A methionine on a strand of the target, a DUF35 domain-containing protein from Alphaproteobacteria, marks this site: it offers a flexible, nonpolar side chain for packing and a backbone open to hydrogen bonding.

Target sequence: MTDQAITAVVGESLALDEAAPALLGTRCGDCGSLYYPRVVSCRNPECQDKRVVPARIAGRGRLYSFTIQRYRPPALFALEPWQPYALGLVDVEDGLRVMGIVDAPPDDLRIGMPLRLSTLVVNDDAGTAVVTHSFVPDDRADA

Starting minibinder, 63 residues: MIRELKAKSEKDAAKKLKKEGYTVKEIWQQNPEQALILAENKKGLPATALWYDDGEAYVNEEQ

That methionine, M99, forms a hydrophobic patch with target L87 and L89. The site also includes a more polar strand from Y64 to Q69 and the following loop, which carries R70, Y71, P74 and F77. The binder meets this surface mainly with side chains from its own strands. All structures and outcomes here are computed predictions, not measurements. Each variant is made from, and compared with, the incumbent, the best design so far.

## Variant 1

I2E/E26W/Y52M is strongly disfavored by the calculation. In the starting binder, I2 rests against target R70 and Y71, E26 forms a salt bridge with target R97, and Y52 hydrogen-bonds to target Q69. The variant cannot be placed reliably, so its contacts are unknown, although tryptophan has no charge to sustain the salt bridge.

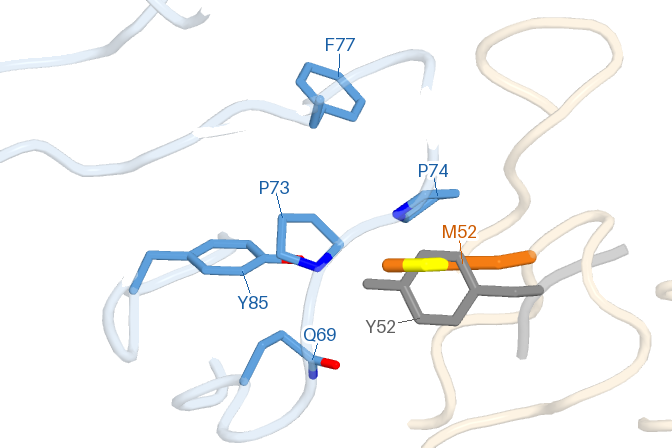
Binder Y52M is shown with the old side chain in gray, the new one in orange, and target Q69, P73, P74, F77 and Y85 in blue. Throughout, dashed lines are the polar contacts of just the one model drawn; the text counts only contacts that most of the models share.

## Variant 2

E4Y/L50N underperforms in silico. Binder E4 originally lies against target Y71, and binder L50, on strand 4, against target Q69 and L87. The new arrangement is uncertain. A polar asparagine may be a poor partner for target L87, but its effect cannot be separated from that of E4Y.

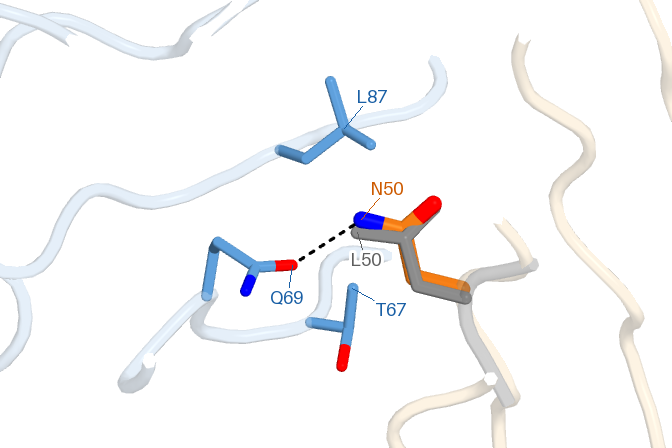
Binder L50N appears with target T67, Q69 and L87.

## Variant 3

By the score, T48S/Y52W/D54L is inferior to the start. Binder S48 keeps the hydrogen bond to target T67 and adds one to Q69. Binder W52 and L54 both settle on target P74, but the tyrosine's bond to Q69 disappears, and binder positions 33, 34 and 52 all lose target F77. Uncovering that aromatic ring may outweigh the gains.

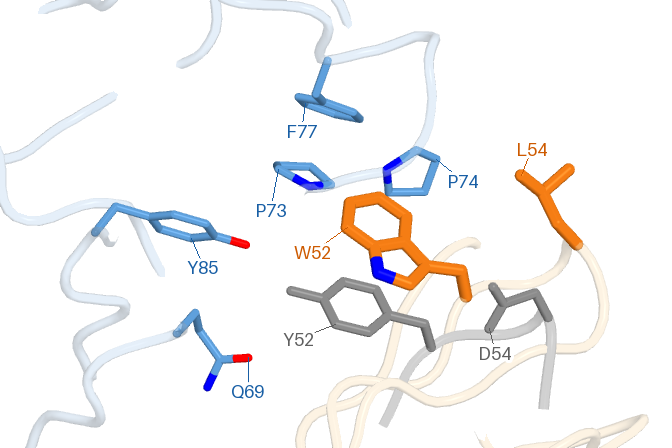
Binder Y52W/D54L is drawn with target Q69, P73, P74, F77 and Y85.

## Variant 4

I2V/W28F/Q30L is far less likely to bind, by the model. In the incumbent, W28 covers target L89, R97 and M99, while loop residue Q30 hydrogen-bonds to the M99 backbone. Leucine's side chain cannot make that bond, and the other substitutions shrink interface residues. With no trustworthy model of the complex, the cause stays open.

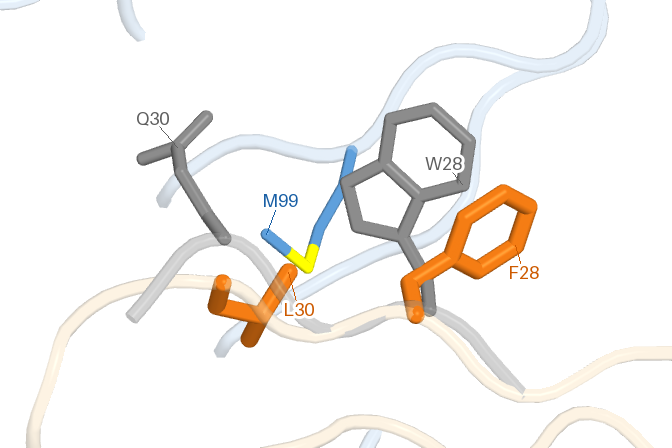
Binder W28F/Q30L is shown with target M99, the old binder overlaid on the new pose.

## Variant 5

The calculation favors I2Q/L36Y/Y52W, which becomes the incumbent. On binder strand 3, L36 touches target T67 and L89; the tyrosine keeps these, extends to target F66, L87 and M99, and hydrogen-bonds to S65 and the backbone of F66 and T67. A ring tipped with a hydroxyl seems well suited to this border between nonpolar patch and polar strand.

Binder Q2 adds hydrogen bonds to target Q69 and the backbone of R70 and Y71, while binder W52 lies along target P73, P74 and L76. Target F77 is uncovered again, so that loss alone need not set a design back. No substitution can take sole credit.

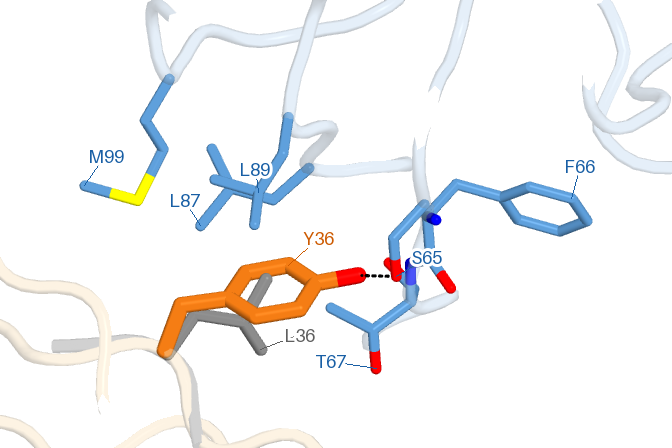
Binder L36Y appears among target S65, F66, T67, L87, L89 and M99.

## Variant 6

Q2R/L38E/L50M underperforms badly in silico. Binder R2 gives up the glutamine's hydrogen bonds and brings a positive charge close to target R70, a likely source of repulsion. Binder E38 stays peripheral, like the leucine before it, and M50 gains contact with target M99. The salt bridge from binder E26 to target R97 also breaks.

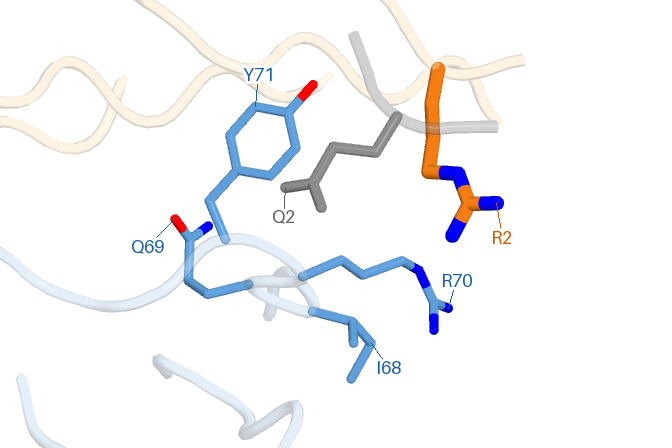
Binder Q2R is shown with target I68, Q69, R70 and Y71.

## Variant 7

Q2E/N31V/N60L is disfavored by the calculation. Binder E2 forms a salt bridge with target R70 in place of the glutamine's hydrogen bonds. On strand 5, binder L60 merely rests against target I68, whose backbone N60 hydrogen-bonds to. Binder V31 has no lasting contact, and neighboring Q30 loses target P37. The new charge pair apparently does not offset these losses.

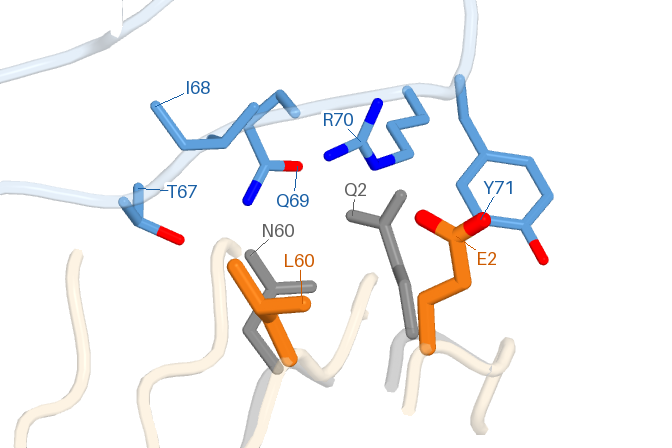
Binder Q2E/N60L is drawn with target T67 through Y71.

## Variant 8

With Q2F/W52L/D54W, the design is far inferior by the score. The substitutions remove the binder amide that bonds to target Q69, R70 and Y71, and replace the tryptophan and aspartate lying against target P74. The hold on this loop may suffer, but the predicted placement is too uncertain to tell.

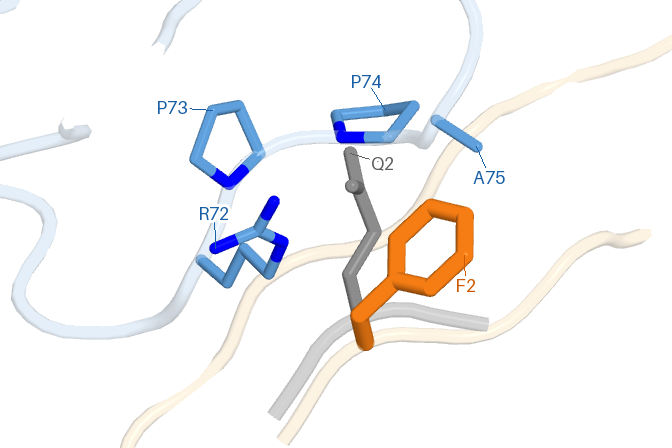
Binder Q2F appears with target R72, P73, P74 and A75, the old binder superimposed on the new pose.

## Variant 9

By the model, E4I/Y36F/L38T is less likely to bind. Binder I4 still touches target Y71, and T38 remains marginal. Binder F36 preserves most of the ring's packing but loses the hydrogen bonds to target S65, F66 and T67. The missing hydroxyl is a plausible cause, though binder Q2 also trades its bond to target Q69 for one to the I68 backbone.

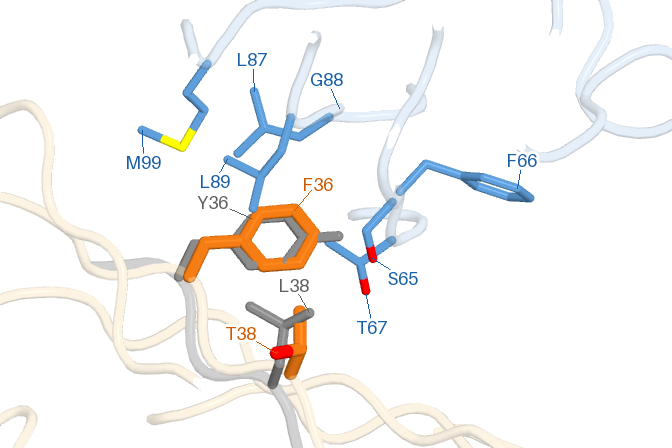
Binder Y36F/L38T is shown with target S65 through T67, L87 through L89, and M99.

## Variant 10

Q2H/Q30R/Q34V outperforms the incumbent in silico, and all three substitutions carry forward. Binder H2 lies against target R70 and Y71 without the glutamine's hydrogen bonds. Binder R30 retains target P37 but loses the bond to M99. Binder V34 touches target M99, as Q34 does, and binder W28 gains target V98. A more nonpolar setting for M99 may help, but the contacts do not clearly explain the gain.

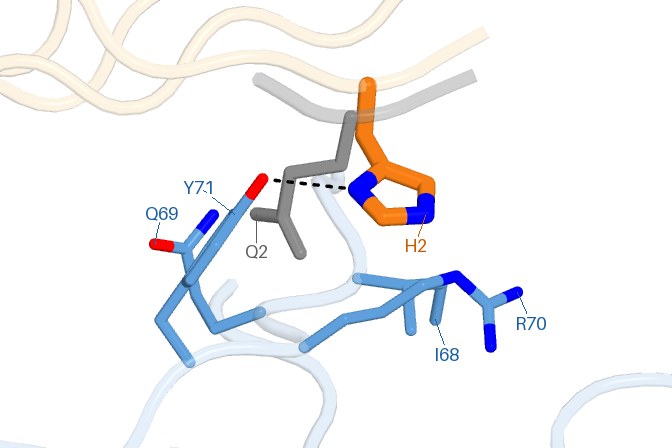
Binder Q2H is drawn with target I68, Q69, R70 and Y71.

## Variant 11

The calculation strongly disfavors W28Y/Y36S/N60H. The incumbent's W28 and Y36 share the covering of target L89 and M99, and its N60 bonds to target T67 and the I68 backbone. Serine is probably too short to reach both patch and strand as tyrosine does, although no dependable structure emerges to confirm this.

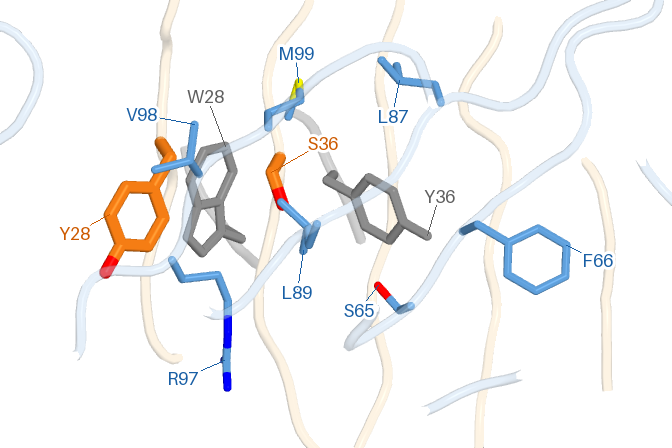
Binder W28Y/Y36S appears with target S65, F66, L87, L89, R97, V98 and M99.

## Variant 12

R3E/E4V/E26R is inferior by the score. Binder position 3 has little contact either way, and V4 keeps target Y71. Reversing the charge at binder position 26 removes the salt bridge to target R97, and the arginine finds no stable partner. Binder W28 and V34 also lose target M99, suggesting that the disturbance reaches the hydrophobic patch.

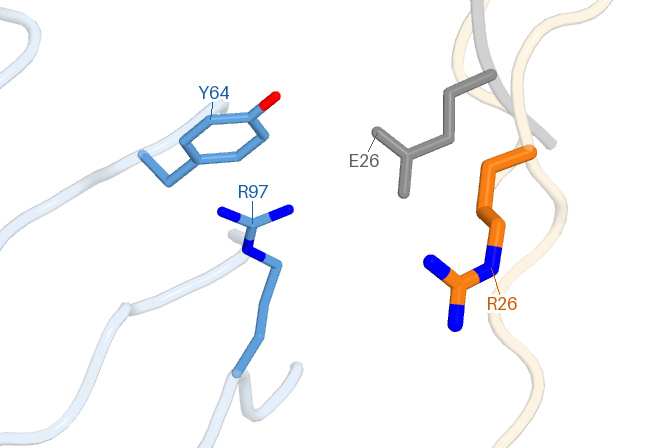
Binder E26R is shown with target Y64 and R97.

## Variant 13

In silico, E4D/L38K/L50F underperforms by a wide margin. The incumbent's E4 meets target Y71, its L38 meets Y64, and its L50 meets Q69 and L87. Phenylalanine might crowd that last space, and lysine adds charge at a packing position, but both are guesses because the variant has no well-defined placement.

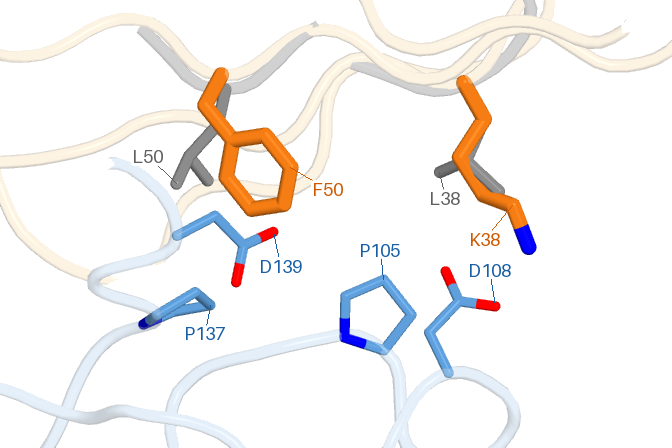
Binder L38K/L50F is drawn with target P105, D108, P137 and D139, the old binder overlaid on the new pose.

## Variant 14

R3Y/E26M/L38Q makes binding much less likely, by the model. Binder R3 only grazes target Y71, whereas E26 pairs with target R97 and L38 leans on target Y64. The new contacts cannot be read with confidence. Still, methionine cannot form a salt bridge, and the result agrees with the earlier variants lacking E26.

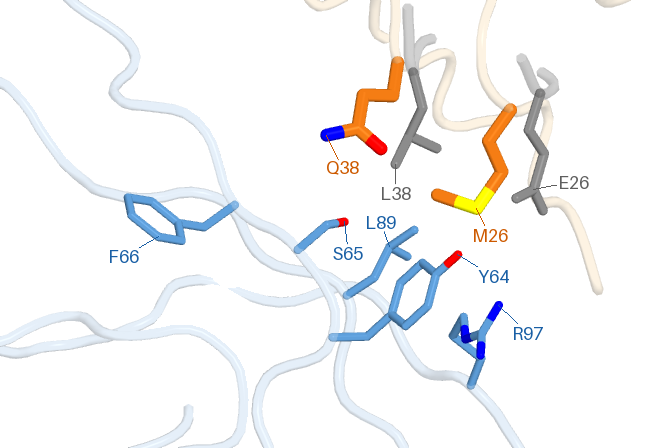
Binder E26M/L38Q appears with target Y64, S65, F66, L89 and R97.

## Variant 15

W28F/R30Q is superior by the score and takes over as incumbent. Binder F28 covers target L89, R97 and M99 with a smaller ring, giving up V98. The restored Q30 regains the target's own Y36 and the M99 backbone bond. Elsewhere, binder W52 gains a hydrogen bond to target Q69, and binder L38 and L50 reach target L89 and T67, respectively. Since W28F is accepted here, variant 4 probably suffers from its other substitutions or its different background.

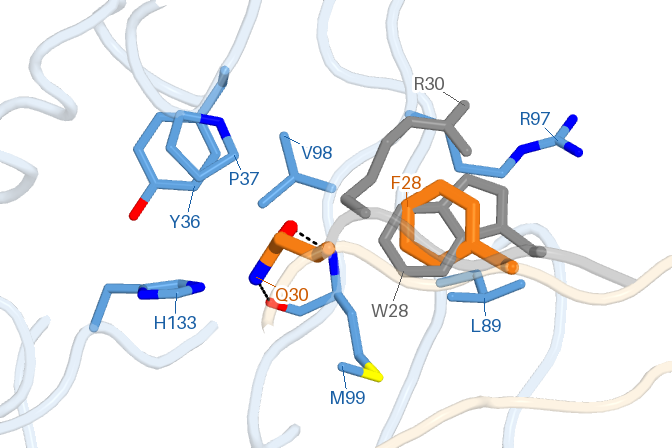
Binder W28F/R30Q is shown with target Y36, P37, L89, R97, V98, M99 and H133.

## Variant 16

Y36L/W52F/D54E is heavily disfavored by the calculation. Binder L36 keeps only target L89, losing the tyrosine's hydrogen bonds and broad coverage. Binder F52 leaves target Q69, P74 and F77 and just brushes Y85, while binder E54 no longer holds target P74. Loosening at both the strands and the loop may account for the size of the drop.

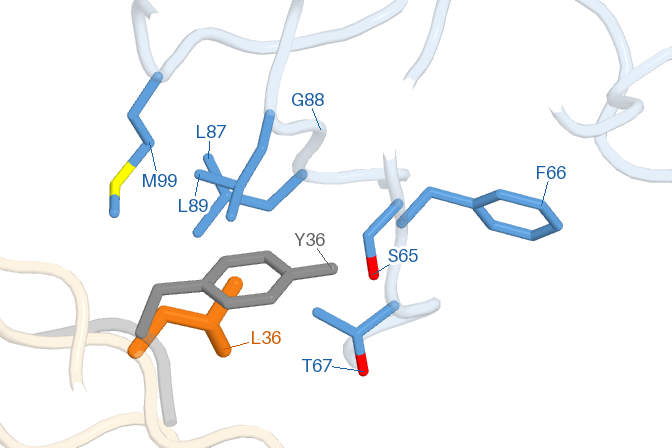
Binder Y36L is drawn with target S65 through T67, L87 through L89, and M99.

## Variant 17

E4I/F28H/Y36L underperforms the incumbent in silico. Binder I4 and H28 keep their predecessors' partners. Binder L36 touches target T67 and L89 but cannot replace the tyrosine's hydrogen bonds, and binder W52 loses its bond to target Q69. The contacts again point toward position 36, though a more polar ring at 28 may contribute.

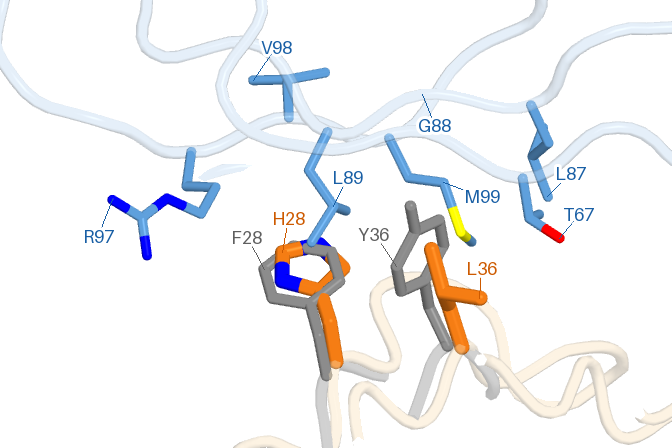
Binder F28H/Y36L appears with target T67, L87 through L89, and R97 through M99.

## The resulting design

The best design is variant 15, far superior to the start by the score and with a confidently predicted interface. It carries I2H/W28F/Q34V/L36Y/Y52W.

Final sequence: MHRELKAKSEKDAAKKLKKEGYTVKEIFQQNPEVAYILAENKKGLPATALWWDDGEAYVNEEQ

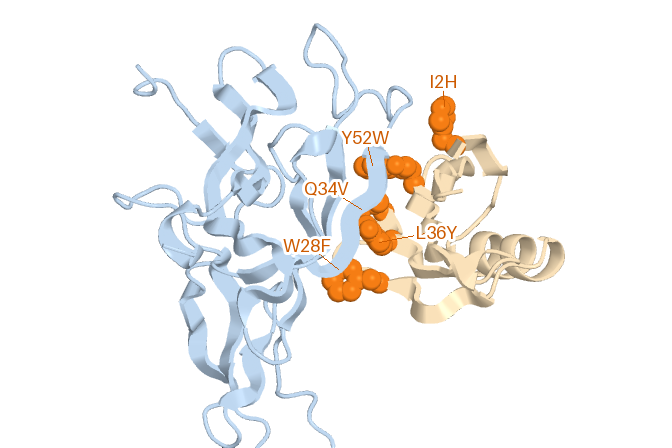
The whole final complex shows the target in pale blue and the binder in pale orange, with side chains that differ from the start as orange spheres.

## What the target wants

Every variant combines substitutions, so preferences at single positions are inferred. The predictions most consistently favor tyrosine at binder position 36, where it covers target L89 and M99 while bonding to S65 and the backbone of F66 and T67. Nearby, they favor a phenylalanine or tryptophan at binder 28 over target L89, R97 and M99, and glutamate at 26 opposite R97. Glutamine at binder 30 supplies a bond to the target M99 backbone, although one improved design does without it.

Along the target's polar strand, the favored binder keeps T48 and N60 for hydrogen bonds to target T67 and, from N60, the I68 backbone, with L50 against target L87. At the target loop, the predictions favor histidine or glutamine at binder 2, beside target R70 and Y71. Tryptophan at binder 52 suits target P74, but appears in improved designs only alongside binder Y36.

The calculation disfavors combinations that put a charged or bulky nonpolar residue at binder 2, remove the acid at 26, replace the tyrosine at 36, make 38 polar, exchange L50 or N60, or leave 52 without a large aromatic side chain able to hydrogen-bond.